The target is a bacterial mRNA interferase: MKEQFEIWLVNLNPSRGTEPGKIRPSVVIQTNLLNQLDHPSTLICPITSQLSDEENILRVKVEGKGTGLEQESEILVDQIRALDNRRFIEKLGKINKEKALELQRKLKAVLDF

The starting antibody Fv, numbered sequentially along each chain: VH: QVQLVQSGAEVKKPGASVKVSCKASGYNIKFFAMNWMRQAPGQGLEWMGWIDLYFDKITYADKFQGRVTFTLDTSISTAYMELSRLRSDDTAVYYCARDGYDDLGNALLYWGQGTLVTVSS VL: DVVMTQSPLSLPVTLGQPASISCRSSQSLLNSDGKNLLHWYLQKPGQSPQLLIYLASNRASGVPDRFSGSGSGTDFTLKISRVEAEDVGVYYCMQSLGGLYTFGQGTKLEIK

All structures and binding effects described here are predicted by computation, and none has been measured.

Round 1 tries heavy-chain F32L + light-chain Y54F + light-chain A60L. F32 rests against target L9 and I23, Y54 meets target Q50, and A60 has no steady partner. The variant is predicted to bind better and becomes the working design. L32 gives up its contacts, F54 shifts to target S49, and L60 reaches target Q71. The longer side chain at 60 may supply useful packing, though the swaps cannot be separated.

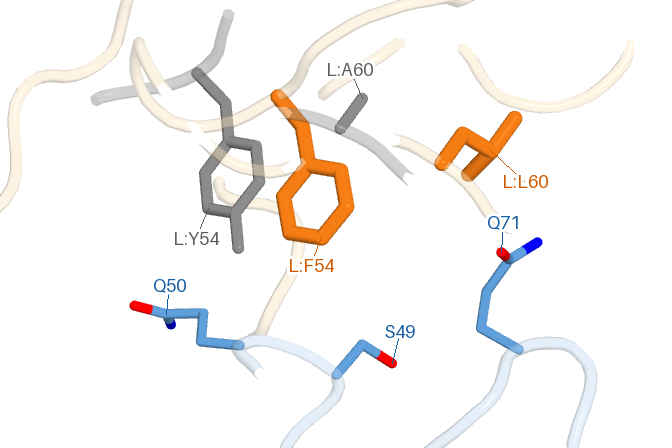
Light-chain Y54F + A60L near target S49, Q50 and Q71, with old side chains gray, new ones orange and target residues blue. Each close-up shows one of several predicted models, with close polar atoms joined by dashes; the discussion ignores those that don't recur across predictions.

Round 2 makes heavy-chain F31L + F55R. F31 touches target I89 and E90, while F55 lies against target N11, S15, G21 and I23. The pair is computed to be favorable and is carried forward. L31 still meets I89. R55 runs along target S15, P20 and G21, hydrogen-bonding to S15 and the E19 backbone. Arginine plausibly suits this loop because it offers hydrogen-bond donors that phenylalanine lacks.

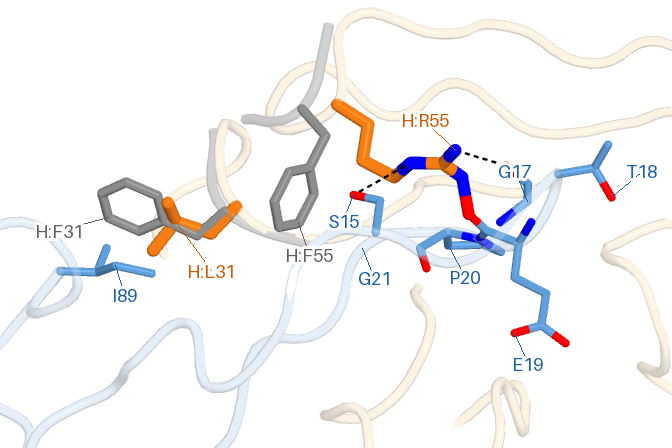
Heavy-chain F31L + F55R with target S15, G17 to G21, and I89.

Round 3 tests light-chain G98N, at a glycine whose backbone hydrogen-bonds to target T18. Predicted binding is about the same, and the working design stands. N98 only grazes T18, so its amide appears to add nothing useful.

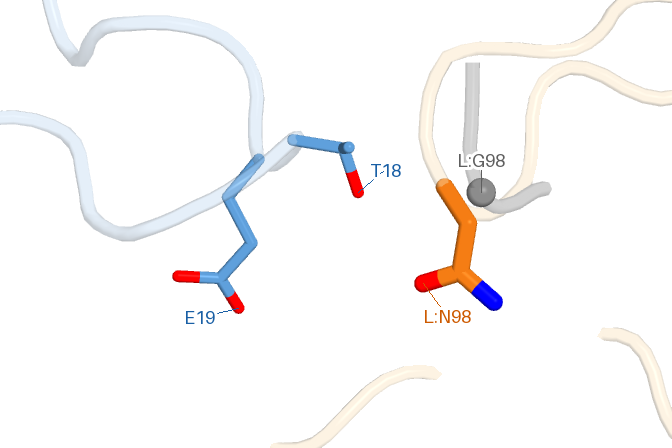
Light-chain G98N beside target T18 and E19.

Round 4 combines heavy-chain Y101W + light-chain G98S. Y101 sits against target L9, P25 and E70, and G98 bonds to target T18. This variant is predicted to bind worse and is dropped. W101 keeps the same partners, while S98 loses hold of T18. Since losing that bond is tolerated in round 3, the bulkier ring may be the problem, but the contacts do not show why.

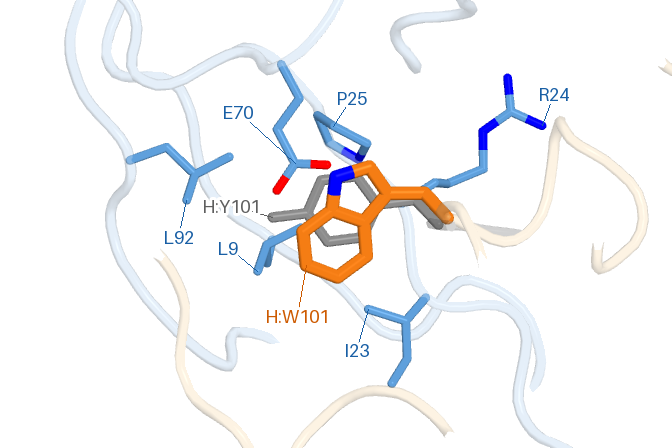
Heavy-chain Y101W among target L9, R24, P25 and E70.

Round 5 introduces heavy-chain R98N + light-chain S61Q + light-chain G99H. R98 forms a salt bridge with target E70, S61 hydrogen-bonds to target Q71 and E72, and G99 skims target T18 to P20. The set is computed to be strongly unfavorable and is discarded. The antibody can no longer be placed reliably, so its new contacts are unknown. A short, neutral asparagine cannot replace the salt bridge, which is one possible cause.

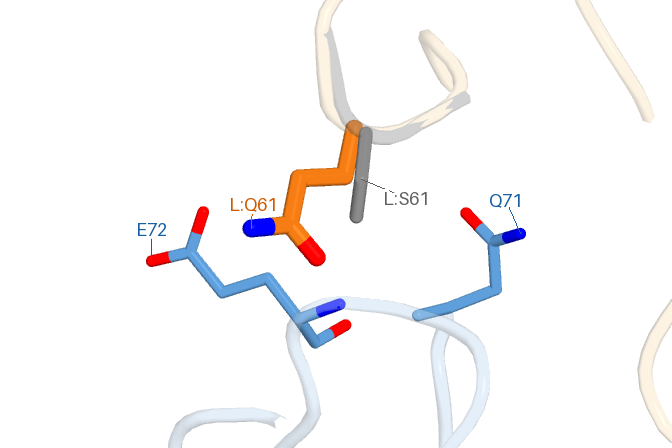
Light-chain S61Q, laid onto the earlier design's pose, near target Q71 and E72.

Round 6 exchanges charges with heavy-chain D52R + R55D. D52 hardly reaches target P20, whereas R55 engages target S15 and E19 to G21. Computed binding is essentially unchanged, and neither swap is kept. R52 now leans on P20 and bonds to the G21 backbone, while D55 retains a bond to S15. The new arginine seems to take over part of the old one's job.

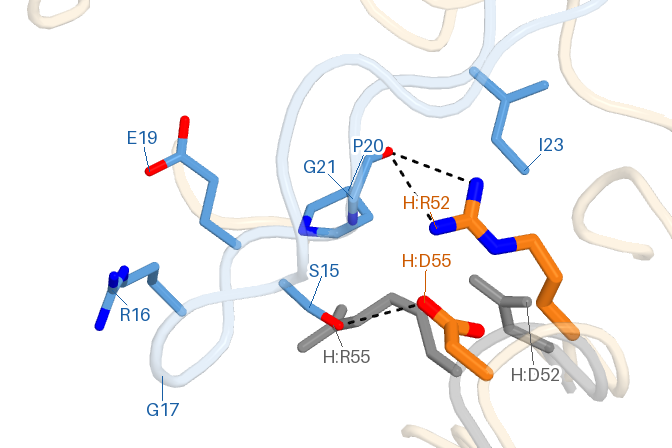
Heavy-chain D52R + R55D beside target S15, E19, P20 and G21.

Round 7 tries heavy-chain Y54T + R98H. Y54 hydrogen-bonds to target N11 and also covers target I23 and I89, and R98 pairs with target E70. Predicted to bind far worse, the variant is set aside. No dependable bound structure emerges. As in round 5, the arginine facing E70 is gone, but losing the aromatic ring could matter as much.

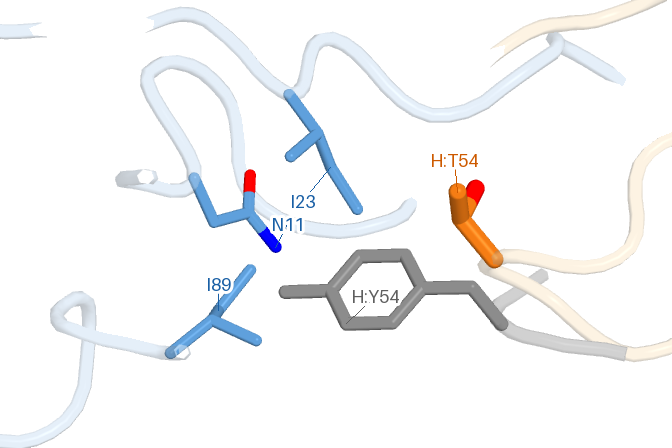
Heavy-chain Y54T with target N11, I23 and I89.

Round 8 makes heavy-chain R55F + heavy-chain L104R + light-chain G98N. R55 bonds to target S15 and E19, L104 brushes target S49, and G98 bonds to target T18. The combination is computed to be unfavorable and is not adopted. F55 recovers its earlier packing, R104 meets S49 and forms a salt bridge with target E70, and N98 keeps the backbone bond. Losing the hydrogen bonds of R55 may outweigh the added charge pair.

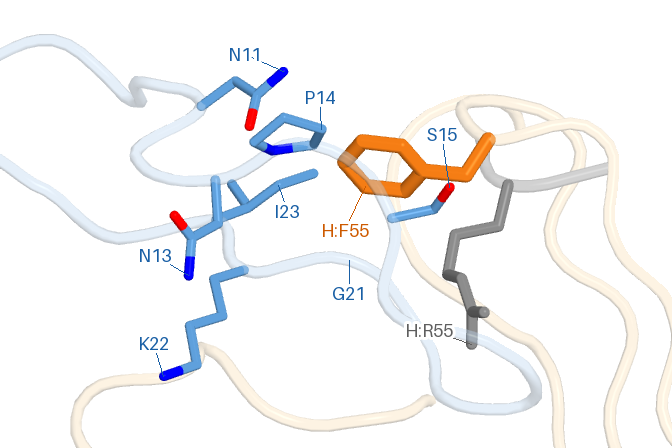
Heavy-chain R55F near target N11, S15, G21 and I23.

Round 9 tests heavy-chain D99L + L109F, both in CDR-H3. D99 makes only glancing contact with target P20, as does L109 with target E70 and Q71. The result is predicted to bind far better and becomes the working design. L99 settles against P20 and F109 against E70. Heavy-chain Y101 gains a hydrogen bond to E70, although light-chain S61 loses its bonds to Q71 and light-chain D33 its salt bridge with target K22. Proline's nonpolar ring probably prefers leucine to a carboxylate, but either swap could drive the gain.

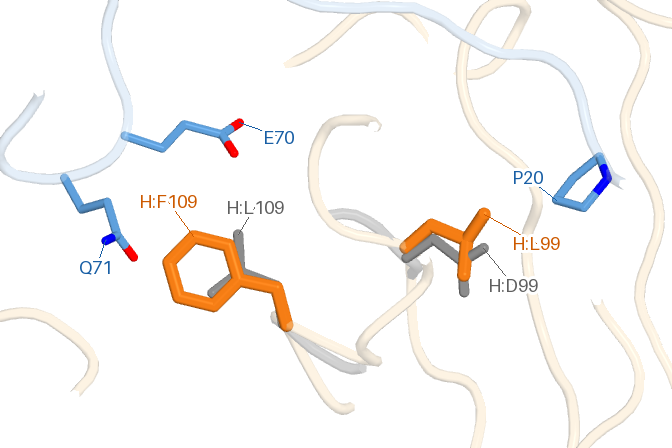
Heavy-chain D99L + L109F with target P20, E70 and Q71.

Round 10 combines heavy-chain L31Y + heavy-chain R55N + light-chain G98N. L31 touches target I89 and E90, R55 now bonds to the target backbone at G17 and E19, and G98 bonds to target T18. Binding is predicted to be worse, so the working design stays. Y31 retains I89 and N98 retains T18, but N55 scarcely reaches the loop. Asparagine is probably too short to stand in for arginine.

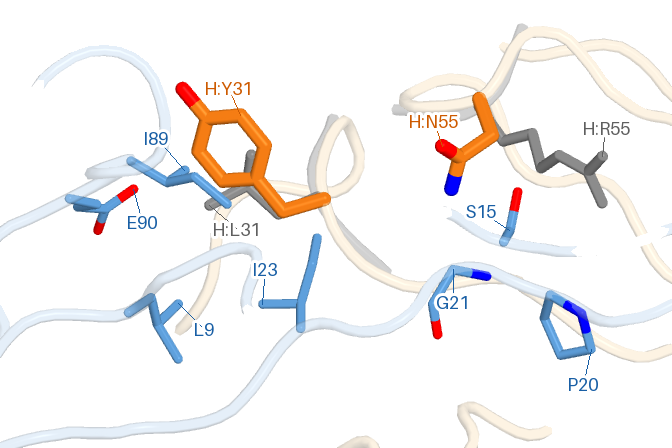
Heavy-chain L31Y + R55N near target S15, P20, G21, I89 and E90.

Round 11 introduces heavy-chain W50S + L99F. Both original residues press against target P20, and W50 also covers target E19. The pair is computed to be highly unfavorable and is dropped. Neither new residue holds a steady target contact. Serine likely leaves a gap where the indole was, and phenylalanine apparently cannot fill it from position 99.

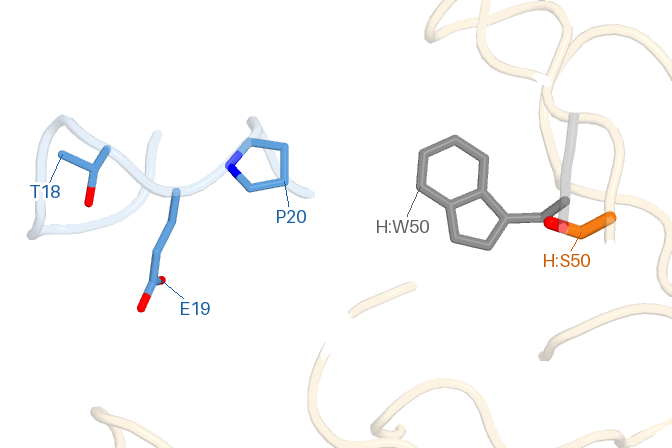
Heavy-chain W50S beside target T18, E19 and P20.

Round 12 tries heavy-chain L99P alone, replacing the leucine against target P20. This swap is predicted to bind much worse and is rejected. P99 loses the contact, heavy-chain W50 comes away from target E19 and P20, and heavy-chain D52 loses a bond to target G21. Proline's short reach and constrained backbone may unsettle the whole patch.

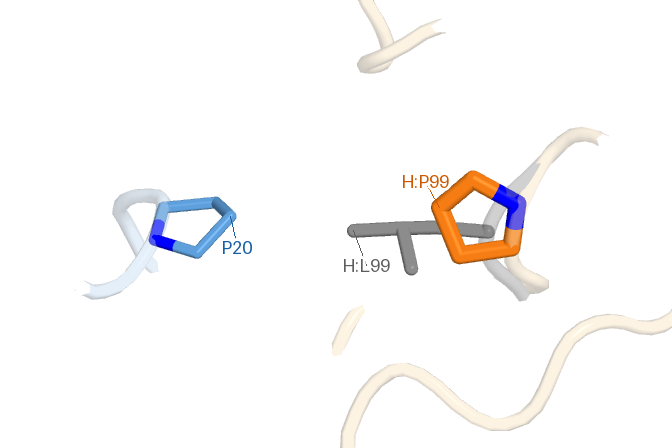
Heavy-chain L99P with target P20.

Round 13 makes heavy-chain D52N + light-chain F54Y + light-chain G98N. D52 bonds to the target G21 backbone, F54 lies on target S49 and Q50, and G98 bonds to target T18. Together they are computed to be very unfavorable, and none is kept. Y54 gains hydrogen bonds to the S49 and Q50 backbone, but N52 and N98 keep only faint contact. Light-chain K35 and L55 lose Q50, and heavy-chain R55 loses target G17. These scattered losses may outweigh the new bonds.

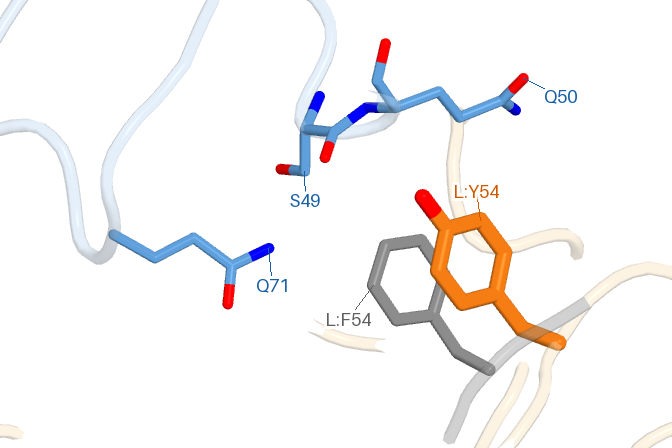
Light-chain F54Y near target S49, Q50 and Q71.

Round 14 tests heavy-chain D103S + light-chain F54L + light-chain G98L. D103 touches target T48 and hydrogen-bonds to target S49 and Q50, which F54 also covers, while G98 bonds to target T18. The variant is predicted to bind far worse and is discarded. Its placement is too uncertain to assign contacts. Shrinking both side chains at S49 and Q50 is a plausible cause, though L98 may contribute.

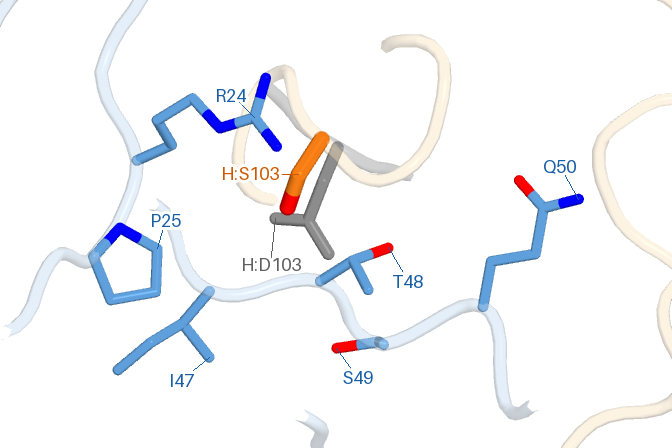
Heavy-chain D103S among target R24, T48, S49 and Q50.

Round 15 introduces heavy-chain L104M, at a residue on the fringe of target S49 and Q71. The swap is computed to be favorable and joins the working design. M104 remains just as peripheral, but light-chain S61 regains its backbone bond to Q71. Flexible methionine may let its neighbors settle, although its own contacts do not explain the gain.

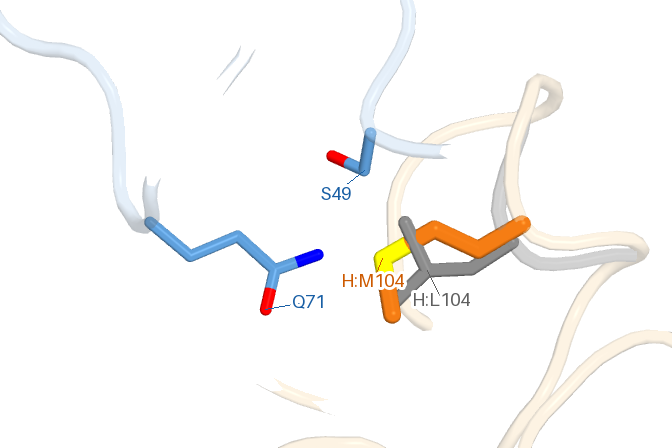
Heavy-chain L104M beside target S49 and Q71.

Round 16 tries heavy-chain Y54F, where the tyrosine rests on target G21, I23 and I89. Predicted binding holds about level, so tyrosine stays. F54 keeps those partners and adds target N11, suggesting that the hydroxyl is dispensable.

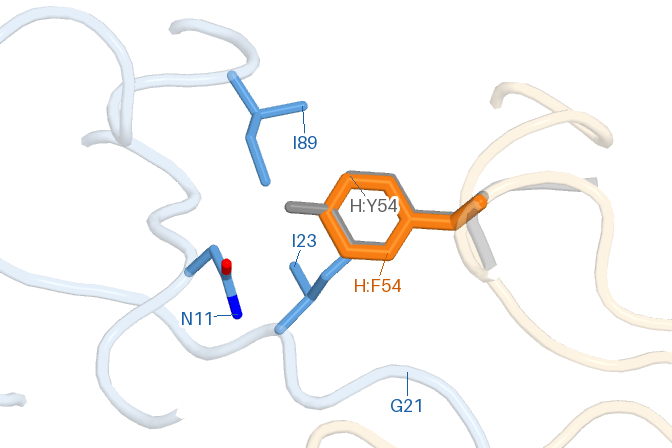
Heavy-chain Y54F with target N11, G21, I23 and I89.

The best design comes from round 15 and is predicted to bind far better than the start, with a confidently modelled interface. It carries heavy-chain F31L + F32L + F55R + D99L + L104M + L109F and light-chain Y54F + A60L.

Its sequence: VH: QVQLVQSGAEVKKPGASVKVSCKASGYNIKLLAMNWMRQAPGQGLEWMGWIDLYRDKITYADKFQGRVTFTLDTSISTAYMELSRLRSDDTAVYYCARLGYDDMGNALFYWGQGTLVTVSS VL: DVVMTQSPLSLPVTLGQPASISCRSSQSLLNSDGKNLLHWYLQKPGQSPQLLIFLASNRLSGVPDRFSGSGSGTDFTLKISRVEAEDVGVYYCMQSLGGLYTFGQGTKLEIK

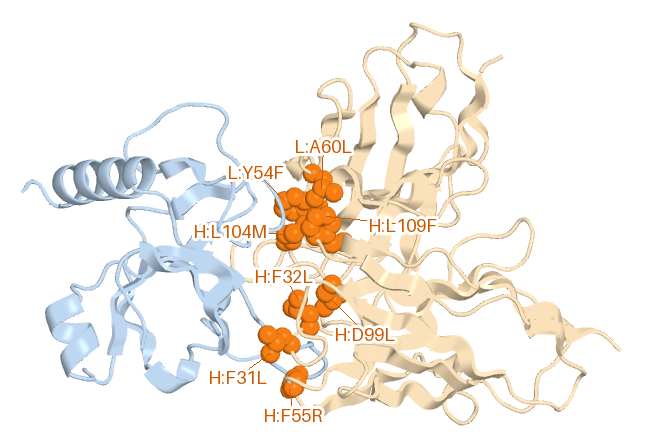
The whole final complex, with the target pale blue, the antibody pale orange and side chains that differ from the start as orange spheres.

Around target P20, the predictions favor nonpolar packing from heavy-chain W50 and L99, with an arginine nearby to bond to the loop backbone. Heavy-chain R55 fills that role alongside D52, and exchanging their charges is tolerated. At target E70, they favor the positive charge of heavy-chain R98 amid the rings of heavy-chain Y101, F109 and Y110, although R98 and F109 are never tested alone.

Target I23 and I89 accept either tyrosine or phenylalanine at heavy-chain 54. Along target T48 to Q50, the favored arrangement has hydrogen bonds from heavy-chain D103, packing from light-chain F54, and methionine at the edge at heavy-chain 104. Light-chain 98 shows no predicted benefit from replacing glycine.

The clearest thing to avoid is proline at heavy-chain 99. With less certainty, because the swaps come in groups, the predictions also disfavor shrinking heavy-chain W50, Y54 or D103, replacing heavy-chain R98 or light-chain F54, enlarging heavy-chain Y101, and leaving the target's P20 loop without an arginine partner.